The surface that this nanobody covers on PqqD, a peptide chaperone of pyrroloquinoline quinone biosynthesis from a Vulcanimicrobiota bacterium, is built from short strands, two helices and nearby loops. Much of it is nonpolar, with charged side chains along one side.

Target sequence: MTAPSRPQLGKGVKLRHDRDGGVMLLVPEGALVLNPPAAMALGLVDGKRTLSEIVDAVVERFDVAPDRAADDIGTLLDRLAERGFILPAANEAS

Starting nanobody: EVQLVESGGGLVQAGGSLRLSCAASGSIDDALFVGWYRQAPGKQRVVVASIIGYGTTEYSNSVKGRFTISRDNAKNTVYLQMNSLKPEDTAVYYCWLFFSGGREYWGQGTQVTVSS

Predicted starting complex, target first:
């Protein structure tokens, strides 16, 4: 797990509705179309919630298996953190 | 800061229909999700229907084909059309909005009672 323990969105990264009624993540290089659980997970990325808290909230609101949700959300956040689109909260050091 | 007021609940016979409305005190344009949940006595609140973004809809299996969720952004209102109602649909129905930054809002609920 390479994602920060309390992730926040990086500068210039934000959620928007797409033209077709879905949700996308805008990044400096373009846009990523998100499925509904991913859109909610990224909507909860606020520098205050842990991965576990984000996963719990998604499982509570969507009919998804907890182990699958944890794996998929964790992988998504890890990939985004590798690109600098997700950063640690300011108070995670030390 | 966003207030949600549900209306349209009541007592109805099995096989009947109701239309729930949820009026928001502010814009729903930027909501990532809008939805309806219900809570039967002694049970947990569970999802009934949701809209992802502006148009992708999801329904629980127990209501699929009978209920229709919609949103009217110009009126800041979310609707739930409930057809072919059954006694097991008896619950308090709650409107739900979810915005980026983890901001979510719930209404106070409206009672739906379906008699056999």
């Amino acid at each position: 797990m390479t994602a920060p323990s309390r992730p926040q969105l990086g500068k210039g990264v934000k959620l928007r509705h797409d033209r077709d009624g879905g949700v996308m993540l805008l990044v400096p290089e373009g846009a990523l179309v998100l499925n509904p659980p991913a859109a909610m997970a990224l909507g909860l990325v606020d520098g205050k919630r842990t991965l576990s808290e984000i996963v719990d909230a998604v499982v509570e609101r969507f009919d998804v298996a907890p182990d699958r949700a944890a794996d998929d959300i964790g992988t998504l956040l890890d990939r985004l953190a590798e690109r600098g689109f997700i950063l640690p909260a300011a108070n995670e050091a030390s | 800061e966003v207030q949600l007021v549900e209306s349209g609940g009541g007592l109805v016979q099995a096989g009947g229909s109701l239309r729930l409305s949820c009026a928001a005190s502010g814009s729903i344009d930027d909501a990532l999700f809008v939805g309806w949940y219900r809570q039967a006595p002694g049970k947990q609140r569970v999802v009934v229907a949701s809209i992802i973004g502006y148009g992708t809809t999801e329904y629980s299996n127990s209501v699929k084909g009978r209920f229709t969720i919609s949103r009217d952004n110009a009126k800041n209102t979310v609707y739930l059309q409930m057809n072919s109602l059954k006694p097991e649909d008896t619950a308090v129905y709650y409107c739900w909005l979810f915005f980026s930054g983890g901001r979510e809002y719930w209404g106070q609920g409206t009672q739906v009672t379906v008699s056999s």

Positions are numbered sequentially along each chain, without an antibody numbering scheme. All structures here were modeled, and every effect on binding is a computed estimate that has not been tested experimentally.

At the start, the nanobody's CDR1 and CDR2 loops lay against the target's strands, around L15, H17 and V23, and reached the helix that runs from P36 to L44. CDR3 covered the far end of that helix and, along with the framework, met the target's R61. Each trial edited the working design, meaning the best one so far, and was compared with it.

The first trial was G53D in CDR2, where the glycine lightly brushed the target's H17, G21, G22 and V23. Predicted affinity decreased, and the edit was dropped. The variant could not be placed on the target with confidence, but a charged side chain may be hard to fit so close to the strands.

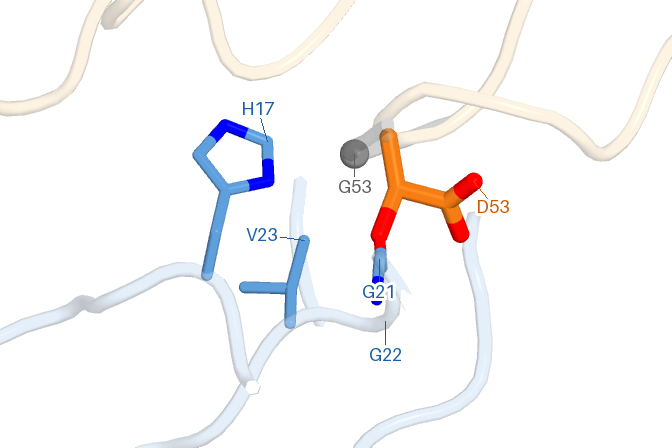
G53D beside the target's H17, G21, G22 and V23, with the old side chain in gray, the new one in orange and target residues in blue. Throughout, dashed lines are the polar contacts of just the one model drawn; the discussion ignores those that don't recur across predictions.

Next came F33Y in CDR1, at a ring that rested on the target's P36, A39, M40 and F62. Predicted binding was sharply reduced, and no reliable pose emerged. Tyrosine adds only a hydroxyl, which would probably be buried among these nonpolar residues without a hydrogen-bond partner.

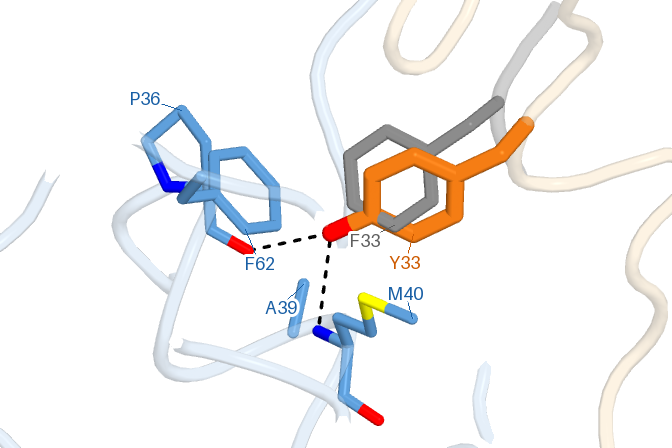
F33Y with the target's P36, A39, M40 and F62.

Y54S replaced a CDR2 tyrosine that lay against the target's H17 and shared a backbone hydrogen bond with G21. Predicted binding improved, and this became the working design. The serine still touched H17 and hydrogen-bonded to the backbone of both D18 and G21. A small polar residue seems to suit this turn, where the target's backbone is within reach.

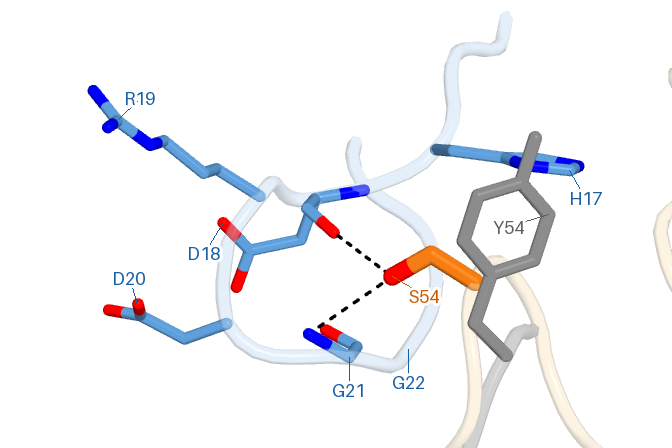
Y54S next to the target's H17 through G22.

G102H/E104G changed two CDR3 residues together. The glycine's backbone had hydrogen-bonded to the target's G43 and R49, while the glutamate formed a salt bridge with R61. Predicted affinity fell steeply, and the model gave no trustworthy pose. Crowding at 102, the lost charge at 104, or both could be responsible.

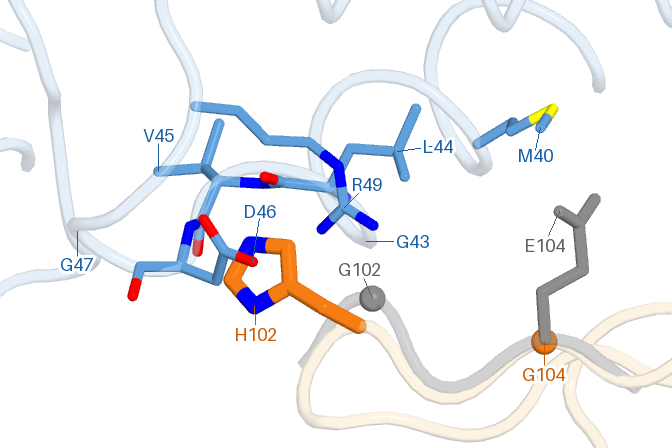
G102H/E104G laid onto the working design's pose, near the target's G43, L44, D46 and R49.

The following trial paired I52F with F99Y. In CDR2, I52 touched the target's G22 and P36 and made a backbone hydrogen bond with G22; in CDR3, F99 only grazed G43. Predicted affinity increased, and both edits were carried forward. F52 spread across G22, V23, N35, P36 and A39, while Y99 remained at the margin. Elsewhere, the binder's S100 gained contact with L15, its F33 lost A39, and its S54 lost the bond to D18. The broader packing at 52 was a plausible cause, though this trial alone could not separate the edits.

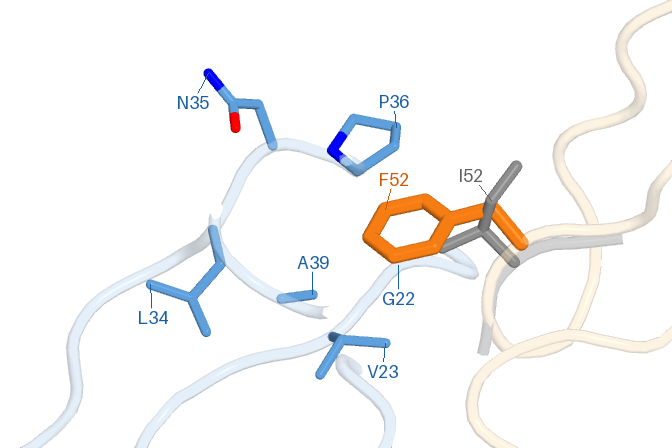
I52F among the target's G22, V23, L34, N35, P36 and A39.

D30S altered a CDR1 aspartate that scarcely reached the target's H17. Predicted binding was reduced, so the aspartate stayed. Serine made the same faint contact, leaving the result unexplained by the interface.

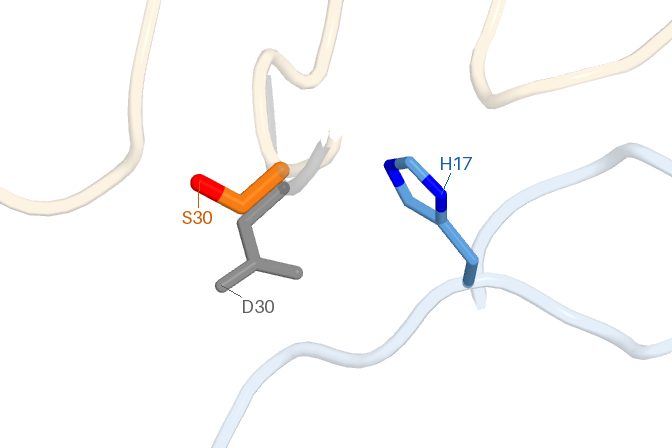
D30S near the target's H17.

In CDR3, S100V changed the serine that now leaned on the target's L15. The outcome was a large decrease in predicted affinity, with no dependable pose. Valine might look like a natural partner for leucine, but its branched side chain may have crowded the site or distorted the loop.

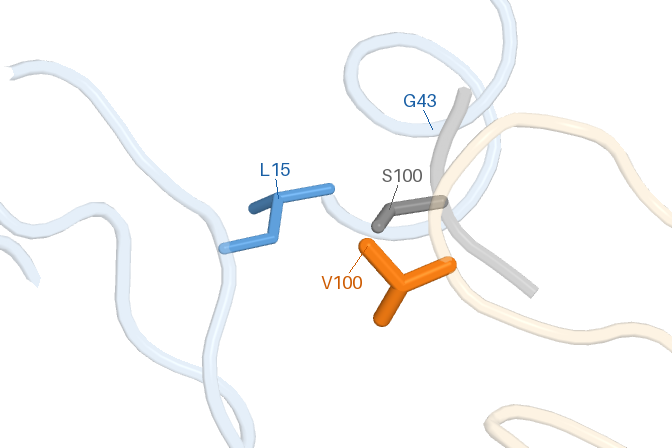
S100V with the target's L15 and G43.

D29H took up another CDR1 aspartate with only a glancing contact to the target's H17. Predicted affinity went down, and the edit was set aside. The histidine was just as peripheral, so the contacts offer no reason.

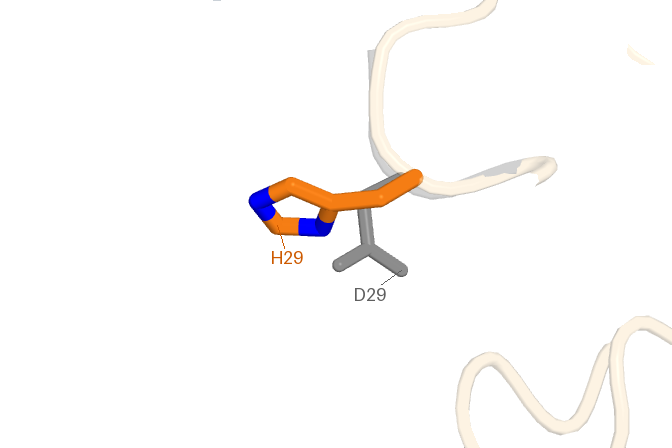
D29H, with no target residue close enough to be drawn.

L32F enlarged the CDR1 leucine that sat on the target's L15 and V23. Predicted binding was greatly reduced. The ring kept those contacts and added H17, and the binder's F33 regained A39. In CDR2, however, F52 lost its contact with G22 and G55 lost its backbone hydrogen bond to G21. The extra bulk may have eased that loop away from the strand.

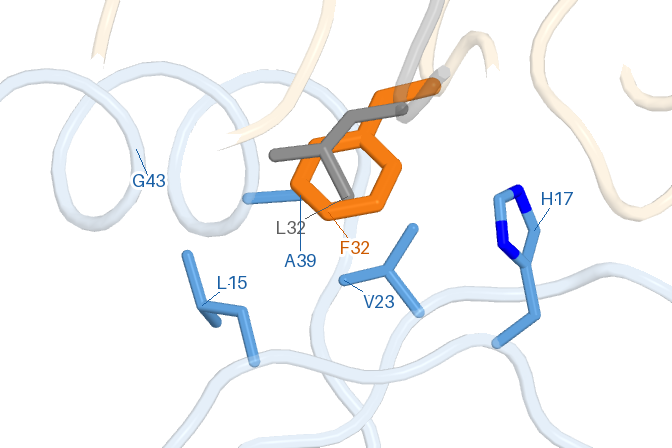
L32F against the target's L15, H17 and V23, with A39 and G43 nearby.

G102D/E104D returned to the CDR3 glycine bonded to the backbone of the target's G43 and the glutamate paired with R61. Predicted affinity dropped heavily, and the binding pose was uncertain. Keeping a negative charge at 104 was therefore not enough in this combination. Aspartate may be too short there, or position 102 may have no room for a side chain.

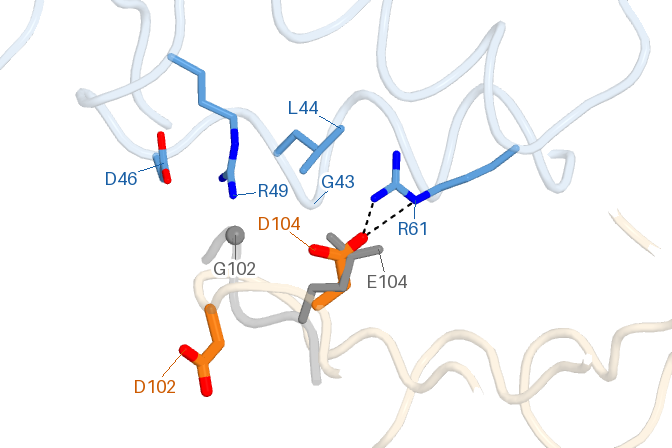
G102D/E104D with the target's G43, L44, D46, R49 and R61.

W96F/S100K also changed two CDR3 residues, the tryptophan lying against the target's R61 and the serine touching L15. Predicted binding was much reduced, and the variant found no convincing pose. A smaller ring could cover less of the arginine, and lysine could be too large at 100, as valine may have been. Neither edit can be singled out.

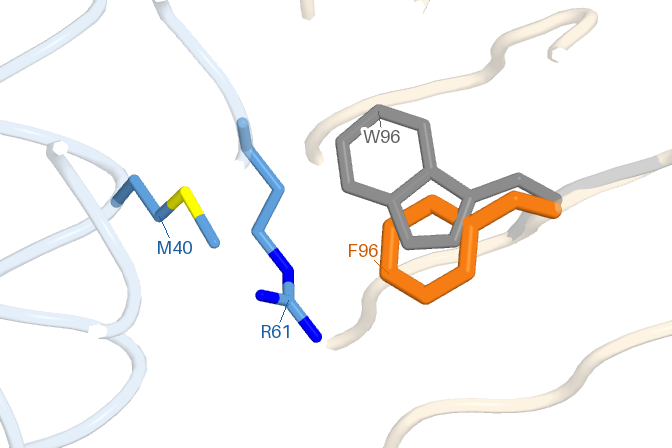
W96F laid onto the working design's pose, beside the target's M40 and R61.

F52I restored the original isoleucine in place of the ring spanning the target's G22, V23, N35, P36 and A39. Predicted affinity decreased sharply, so phenylalanine was retained. Isoleucine packed only against P36, and the binder's G55 lost its bond to G21, although F33 recovered A39. Because Y99 was still present, this points to F52 as the source of the earlier paired gain, probably by bridging strand and helix.

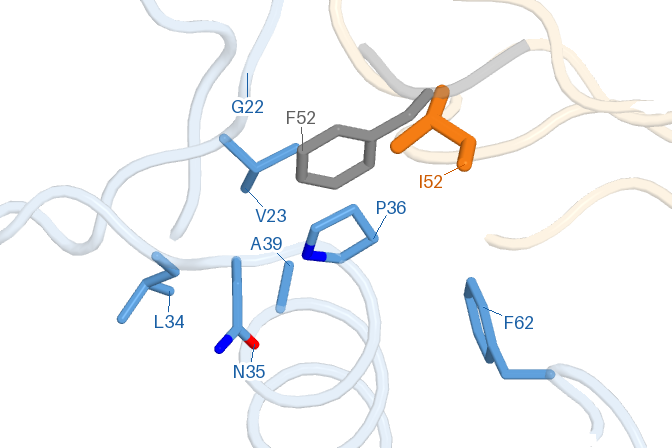
F52I with the target's G22, V23, N35, P36, A39 and F62.

F98Y added a hydroxyl to the CDR3 ring that lay over the target's M40, G43 and L44. A large loss in predicted affinity followed. Tyrosine hydrogen-bonded to the backbone of M40 and G43 and still packed against both, but no longer against L44. The binder's D30 gained a backbone bond to H17, while G55 and G101 lost theirs to G21 and G43. Fitting a longer, polar side chain against the helix apparently cost more than the new bonds returned.

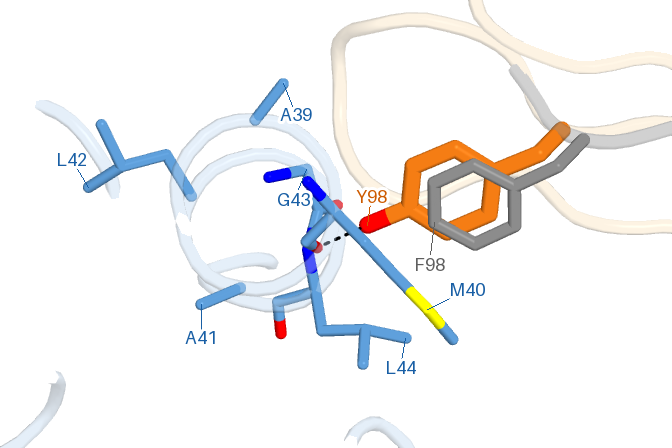
F98Y along the target's helix from A39 to L44.

F98L put leucine in place of that same ring on the target's M40, G43 and L44. Predicted binding was improved, and the variant became the working design. Leucine kept all of those contacts. The binder's W96 now also reached M40, F33 regained A39, and E104 added a salt bridge with R49, though G55 lost its bond to G21. A smaller nonpolar residue probably let CDR3 settle more snugly against the helix.

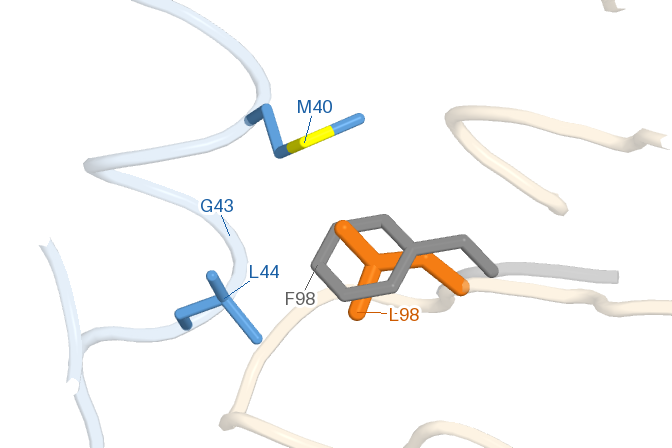
F98L with the target's M40, G43 and L44.

F52G removed the CDR2 side chain that covered the target's G22, V23, N35, P36 and A39. Predicted affinity was far lower, and the edit was discarded. Glycine did little more than brush G21. As with isoleucine, the likely cause was the loss of a broad surface between strand and helix.

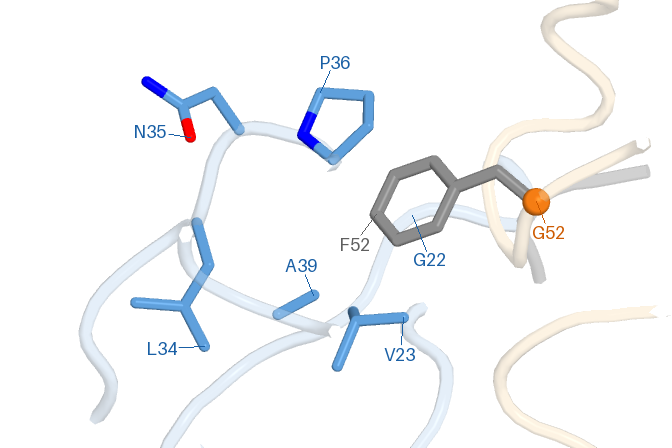
F52G with the target's G22, V23, L34, N35, P36 and A39.

D30N swapped the CDR1 aspartate at the fringe of the target's H17 for its neutral counterpart. Predicted binding was reduced, with the slight contact unchanged. Serine and asparagine both remove the negative charge, which may matter here, but the contacts do not show why.

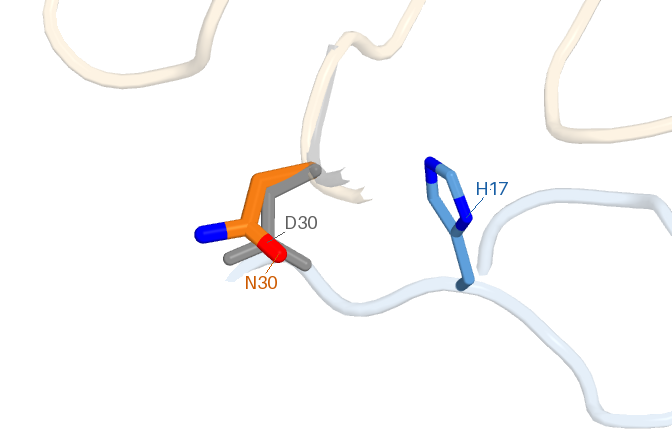
D30N near the target's H17.

The best design overall was the one reached with F98L, carrying I52F/Y54S/F98L/F99Y. Its predicted binding was greatly improved over the start, and its modeled interface was moderately confident.

Final nanobody: EVQLVESGGGLVQAGGSLRLSCAASGSIDDALFVGWYRQAPGKQRVVVASIFGSGTTEYSNSVKGRFTISRDNAKNTVYLQMNSLKPEDTAVYYCWLLYSGGREYWGQGTQVTVSS

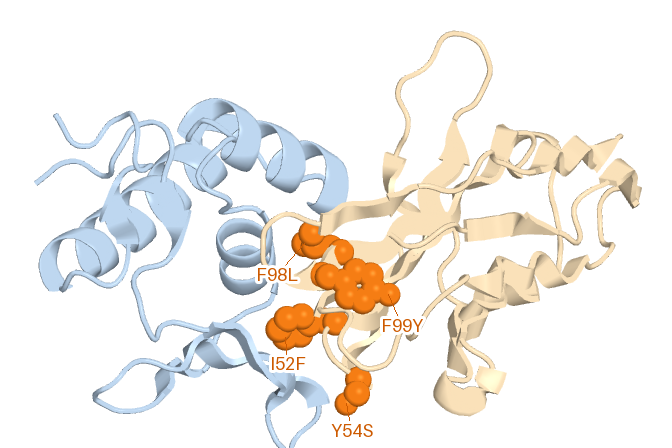
The whole final complex, with the target in pale blue, the binder in pale orange and the side chains that differ from the start as orange spheres.

For this target, the predictions favor a nonpolar center with closely matched side chains. That means phenylalanine at binder position 52 to span the target's V23 and P36, phenylalanine at 33 against P36, A39, M40 and F62, leucine at 32 on L15 and V23, and leucine at 98 on M40, G43 and L44. Small residues are favored around that center, with G53 and S54 beside the strands and S100 near L15.

On the charged side, the favored design keeps Y37 and W96 against the target's R61, G102 bonded through its backbone to G43 and R49, and E104 paired with both arginines. Support for these is less direct, since Y37 was never varied and the others changed only in pairs. The predictions argue against adding a hydroxyl to the rings at 33 or 98, enlarging 32 or 100, and shrinking 52. They also favor keeping the aspartates at 29 and 30, even though these hardly touch the target.